Shaping a minibinder against a SET domain-containing protein from Peronosporaceae

The target sequence: MVEVSRNPERIRFPDIGATDMCKCAFDHFRDDCVNARTGYYCTAANCRRNGKCSNSLYECKDLELTVTAANGIGVKATAAVYAGAILGNYTGVLTTHDIEASDEQTCEYAMKLQQKSSRCKTVYIDATTCGGMTRMMNHSCKAACRFVELRNSANVVVVVVANRNIKEGEEVTVDYVDPWCDCHCGEPNCRG

The starting binder, 64 residues long: QSYSDDEEEVEAFMEALKEGELSEEEAVKLANKLMRKFTNEEILNKLLEAIEEYMFKQYYFKKR

The two are predicted to dock like this:
Amino acid sequence: MVEVSRNPERIRFPDIGATDMCKCAFDHFRDDCVNARTGYYCTAANCRRNGKCSNSLYECKDLELTVTAANGIGVKATAAVYAGAILGNYTGVLTTHDIEASDEQTCEYAMKLQQKSSRCKTVYIDATTCGGMTRMMNHSCKAACRFVELRNSANVVVVVVANRNIKEGEEVTVDYVDPWCDCHCGEPNCRG
Amino acid sequence: QSYSDDEEEVEAFMEALKEGELSEEEAVKLANKLMRKFTNEEILNKLLEAIEEYMFKQYYFKKR
């Protein structure tokens, strides 16, 4: 199942097209995928693999919940994942509401997009009330994965990308600290 | 027939979570089983909502 964010405000983004066809030969791509290097995700329109490569949003059933010793419930990989692969889409509700001025609890499940709307408004993905599996991933300062904002045509997504190879059964963690995020979580190193 | 049985199984899980009848290990095992078993979007959304409520409690404690 390909997860997408809800868009009740009908937020629109500038259409930047899908780019040229990438030349990936295999379903793992870090080194040679021009789309990944330039901030695009792959679809049928720009991917030699017909949008079914490791730089695409097609459904991947390689995540499930797990119990962790340190943090309760987290997420683990159910198959090996190569460095640079997209593991999932960070989804929720798209909003232009200023989450930074609201309750700090909302900030813990919100992600500020780099791309502004077509009306030049700051946009957030707010995963407080809905979202996919990736919002259940635990934080680590030495995380296995990172969030990456990607584009294709008029769409903006935030995906989870592997920083290194991840073994089957290994907990998948992300670094939630975004140096450009005005977050009020109360952490000593928060860049609020 | 099996449609109504599927909803009953999901509702029983959600009730057990709400009442605190499941350990973390039990909750994770059953949630993963149900997520693999059901591909109906409505059922999957119910499961995610229930897990979110359970995880929110866990997340709250981790932050404190």
């Amino acid at each position: 199942m390909v997860e997408v964010s809800r868009n009740p405000e009908r937020i629109r983004f500038p259409d930047i097209g899908a780019t040229d066809m990438c030349k990936c030969a295999f379903d793992h791509f870090r080194d040679d995928c021009v789309n990944a290097r330039t901030g695009y995700y792959c679809t049928a329109a720009n991917c030699r693999r017909n949008g079914k490569c490791s730089n695409s949003l097609y459904e991947c059933k390689d995540l499930e919940l797990t119990v962790t010793a340190a943090n309760g419930i987290g997420v683990k990989a159910t198959a090996a994942v190569y460095a640079g692969a997209i593991l999932g889409n960070y989804t929720g509700v798209l909003t232009t509401h200023d989450i930074e001025a609201s309750d700090e609890q909302t900030c813990e499940y919100a992600m500020k997009l780099q791309q502004k709307s077509s009306r030049c408004k700051t946009v957030y993905i707010d995963a407080t009330t809905c979202g996919g599996m990736t919002r259940m991933m635990n934080h680590s300062c030495k995380a296995a994965c990172r969030f990456v904002e990607l584009r294709n045509s008029a769409n903006v997504v935030v995906v989870v990308v592997a920083n290194r190879n991840i073994k089957e059964g290994e907990e998948v963690t992300v670094d939630y600290v975004d140096p450009w995020c005005d977050c009020h979580c109360g952490e000593p190193n928060c860049r609020g | 027939q099996s449609y109504s049985d599927d909803e009953e199984e999901v509702e029983a899980f959600m009730e057990a979570l709400k009442e605190g009848e499941l350990s973390e290990e039990e909750a994770v095992k059953l949630a993963n089983k149900l997520m693999r078993k059901f591909t109906n979007e409505e059922i999957l959304n119910k499961l995610l909502e229930a897990i979110e409520e359970y995880m929110f409690k866990q997340y709250y404690f981790k932050k404190r």

The binder meets the target with its second and third helices. Binder V28, M35, I51, Y54 and M55 cover a largely hydrophobic patch formed by target L65, T66, V67, I73, M133 and M136. Around it, binder R36 and E52 form salt bridges with target E64 and R135, while binder N32 and K62 hydrogen bond to the target backbone at L65 and N71. Every structure and outcome here comes from a prediction model, and nothing has been measured experimentally.

We begin with V28L/K62T, which is predicted to be damaging relative to the starting design. Binder V28, on helix 2, rests against target L65, T66, V67 and I73, and K62 reaches target N71 from the end of helix 3. The candidate cannot be placed reliably on the target. Leucine may crowd the valine's spot, or threonine may be too short for the hydrogen bond, but we cannot separate the two.

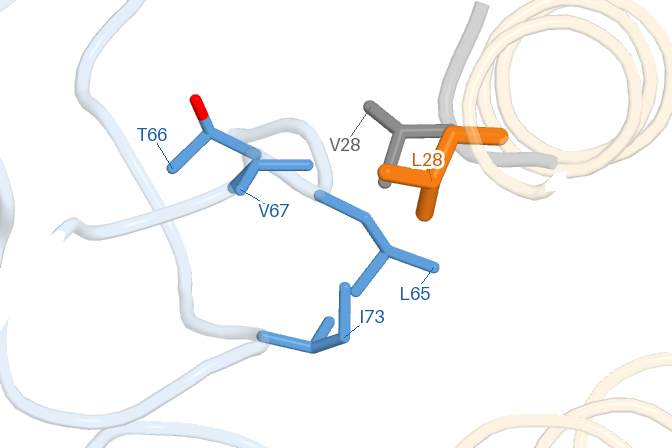
V28L beside target L65, T66, V67 and I73, with the old side chain in gray, the new one in orange and target residues in blue. Dashes in these pictures mark polar contacts in a single prediction; the description keeps to bonds found in a majority of the models.

N32I is computed to be strongly unfavorable. The binder's asparagine, one turn along from V28, lies against target E64 and L65 and hydrogen bonds to the L65 backbone. With isoleucine, the model finds no convincing complex. A hydrocarbon side chain cannot make that bond, which suggests that the edge of this target strand needs a polar partner.

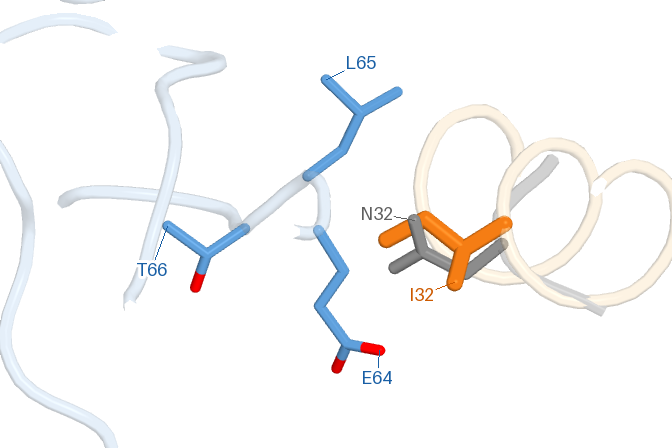
N32I laid onto the earlier design's pose, near target E64, L65 and T66.

With V28P/E41D, predicted affinity is far lower. Binder E41 has no lasting contact with the target to lose, whereas V28 sits on the hydrophobic patch, and the new position of the binder is uncertain. Proline lacks the backbone NH that a helix relies on, so it is the likelier culprit, though neither swap is tested alone.

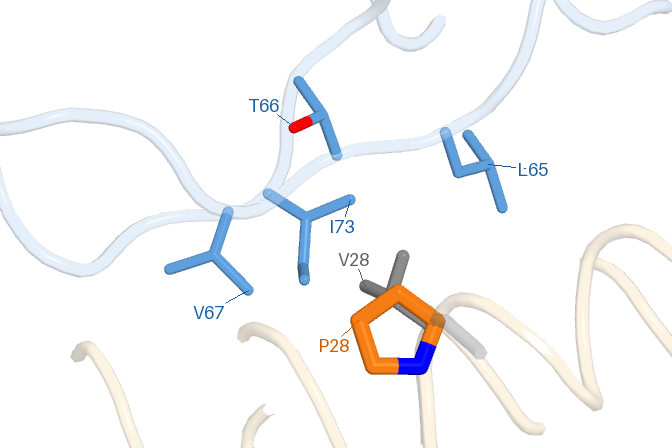
V28P with target L65, T66, V67 and I73.

V28T/L48F is expected to be a weaker binder than the starting design. Threonine keeps the valine's shape but brings a hydroxyl to a greasy surface. Phenylalanine enlarges binder L48, a helix 3 residue that so far only grazes target G131, R135 and M136. No dependable binding arrangement emerges, and either swap could be responsible.

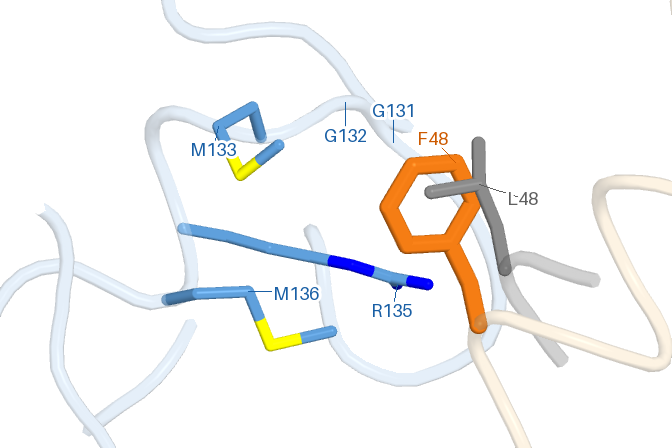
L48F with target G131, G132, M133, R135 and M136.

E41H is predicted to be advantageous. Where the binder's glutamate had no regular partner, histidine lies against target M1, V2, E3 and E59, and hydrogen bonds to the M1 backbone and to E59. Exchanging a negative charge for a ring that can donate hydrogen bonds plausibly suits this acidic corner. This candidate becomes the current lead, and H41 is carried forward.

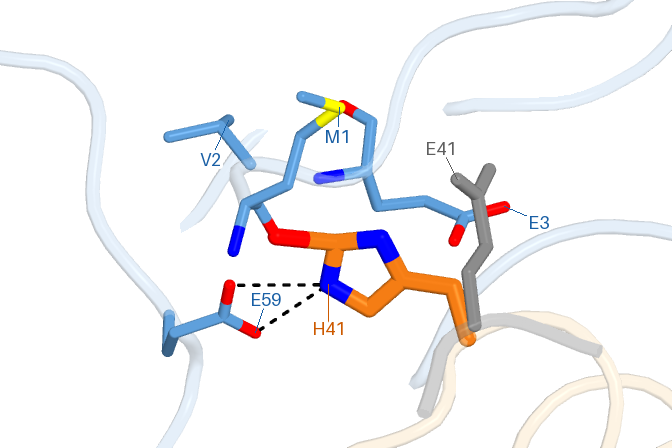
E41H with target M1, V2, E3 and E59, the old binder laid onto the new pose.

L48S is predicted to destabilize the complex. In the current lead, binder L48 has settled against target L65, G132, M133 and M136. Serine gives up that packing for a hydrogen bond to target R135, the binder shifts, and its H41 loses touch with target E3. The polar contact apparently does not make up for the lost hydrophobic surface.

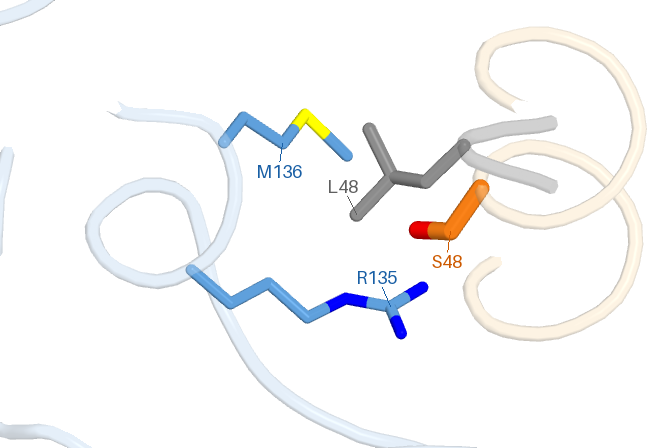
L48S with target R135 and M136, the old binder laid onto the new pose.

For R36Q/L48F, the computed result is unfavorable. Neutral glutamine cannot keep the salt bridge from binder R36 to target E64, and only brushes that residue. Phenylalanine retains the leucine's contact with target G132 but loses L65, M133 and M136. The binder moves, and its H41 no longer rests on target M1. The ring may fit poorly, but the lost charge pair could also explain the outcome.

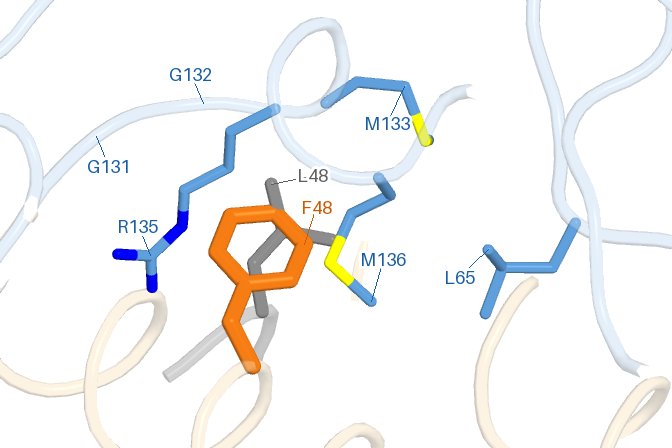
L48F with target L65, G131, G132, M133, R135 and M136.

N32E is expected to make a much weaker binder. The asparagine's contacts with target E64 and L65 give way to a complex the model cannot settle. Glutamate is longer, cannot ordinarily donate a hydrogen bond, and would put a negative charge beside target E64. Taken with N32I, this suggests that the site wants a short, neutral amide, and that polarity alone is not enough.

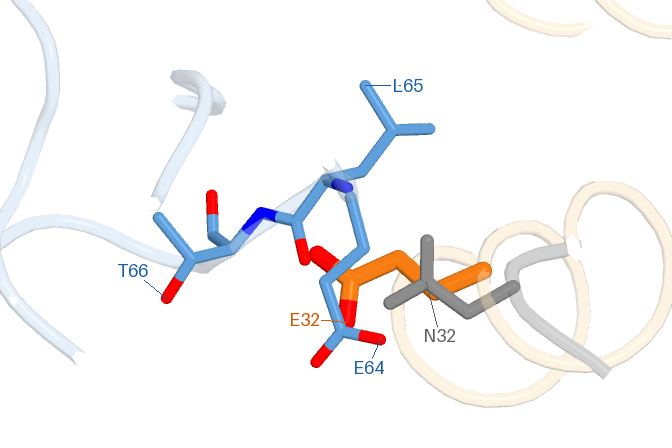
N32E laid onto the earlier design's pose, near target E64, L65 and T66.

E52M is predicted to stabilize the complex. Binder E52, in the middle of helix 3, began with a salt bridge to target R135, but in the current lead it simply leans on target Y109. Methionine keeps Y109 and also packs against target R135 and M136. A flexible, nonpolar chain probably suits these surfaces better than an unpaired carboxylate does. The current lead now carries E41H/E52M.

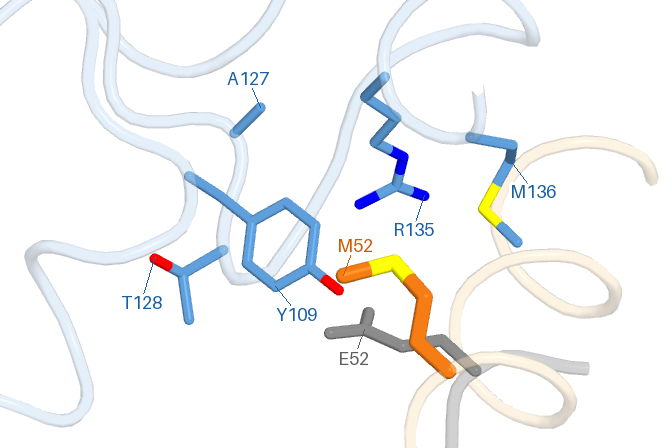
E52M with target Y109, A127, T128, R135 and M136.

I51N is predicted to be severely damaging. Binder I51 packs against target L65, I73 and M136, at the heart of the hydrophobic patch, while asparagine makes only faint contact with I73. The binder is displaced, its L48 leaves target G132 and M133, and its H41 loses the hydrogen bond to target E59. A polar amide seems unable to hold this spot, and the disturbance spreads along the helix.

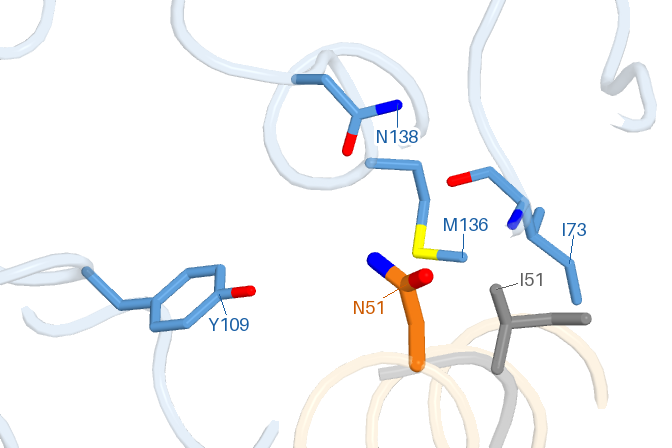
I51N with target I73, Y109, M136 and N138, the old binder laid onto the new pose.

With E49I/F56R, predicted affinity is higher. Binder E49 only skimmed target T129 and R135, and isoleucine now packs against T129. Binder F56 had no consistent contact, and arginine comes just within reach of target Q105, E108 and Y109. Elsewhere, binder E25 gains contact with target V67, N45 hydrogen bonds to the target T129 backbone, and L48 reaches target R135, although H41 loses its bond to target E59. Better packing and a positive charge near E108 might both help, so the credit belongs to the pair. Both swaps join the current lead.

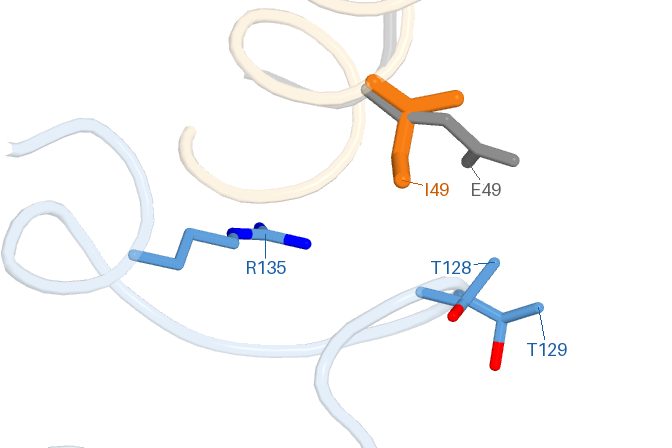
E49I with target T128, T129 and R135.

Y59H is predicted to be tolerated, performing about as well as the current lead. Neither tyrosine nor histidine holds a contact with the target from this late position on the binder's helix 3, so the swap probably has little to act on. It is not kept.

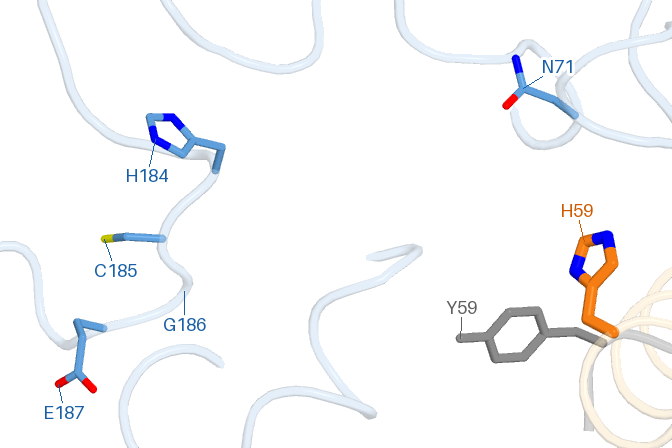
Y59H with target N71, H184, C185, G186 and E187.

E24M leaves predicted affinity essentially unchanged. Binder E24, early in helix 2, lightly touches target V67, G72 and I73, and methionine packs against these and N71. The added contact brings no clear benefit, perhaps because it lies at the rim of the interface. The current lead keeps E24.

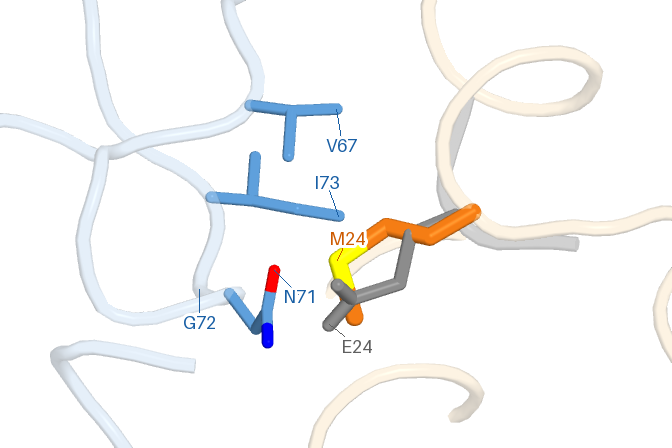
E24M with target V67, N71, G72 and I73.

E24K is computed to be about neutral. Lysine turns the glutamate's light touch into packing on target V67, N71, G72 and I73, and hydrogen bonds to the N71 backbone as the binder shifts. The contacts do not explain the lack of gain. Acidic, nonpolar and basic side chains all fare alike here, and the current lead stands.

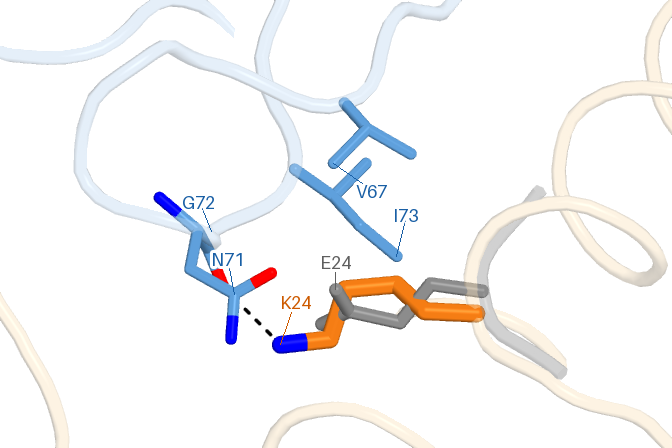
E24K with target V67, N71, G72 and I73.

I51W is predicted to destabilize the complex greatly. The binder's isoleucine fits against target L65, I73 and M136, but with tryptophan there is no trustworthy placement. The large ring is probably too bulky. Together with I51N, this points to a position that needs both hydrophobic character and moderate size.

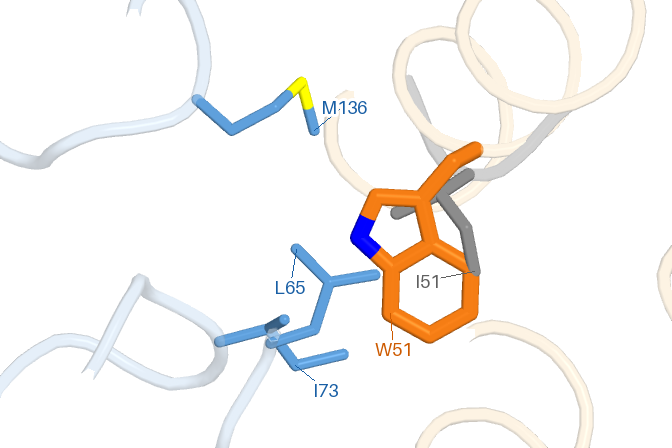
I51W with target L65, I73 and M136.

M14Q is predicted to make little difference. This position is on the binder's helix 1, and neither side chain engages the target. Binder E24 gains some packing on target I73 without a clear benefit, and the swap is left behind.

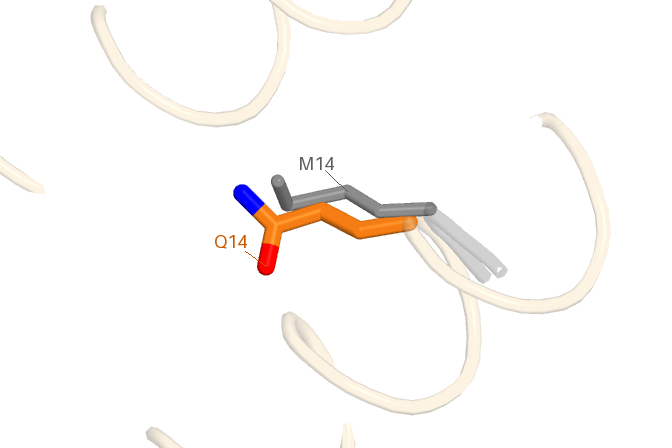
M14Q, with no target residue close enough to be drawn.

The best design overall carries E41H/E49I/E52M/F56R. It is expected to be a much stronger binder than the starting design, and its interface is modelled with confidence.

The final sequence: QSYSDDEEEVEAFMEALKEGELSEEEAVKLANKLMRKFTNHEILNKLLIAIMEYMRKQYYFKKR

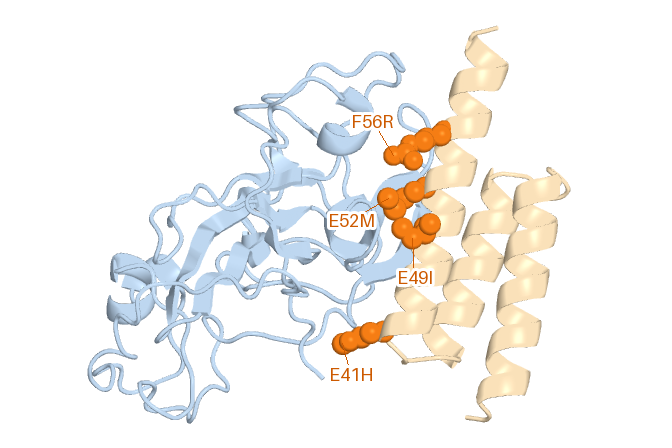
The whole final complex, with the target in pale blue, the binder in pale orange and the side chains that differ from the start as orange spheres.

So what does this target want? The predictions favor medium-sized hydrophobic side chains over target L65, I73, M133 and M136. Binder L48 and I51 supply them, alongside M35, Y54 and M55, which were never varied. V28 is worth keeping too, though it was only changed in combination. At the edge of the patch, the predictions favor asparagine at binder position 32, bonded to the target L65 backbone, with R36 retained opposite target E64.

Along the binder's helix 3, they favor histidine at 41 by the target's N-terminus, methionine at 52 against target Y109, T128, R135 and M136, and I49 and R56 taken together. In the final model, binder E42 also pairs with target R6, and binder N45 hydrogen bonds to target T129, G131 and R135.

The predictions argue against a small polar residue at binder position 48, a polar or very bulky one at 51, a hydrophobic or acidic replacement at 32, and probably proline at 28. Positions 14, 24 and 59 accept the swaps tried, but offer no computed gain.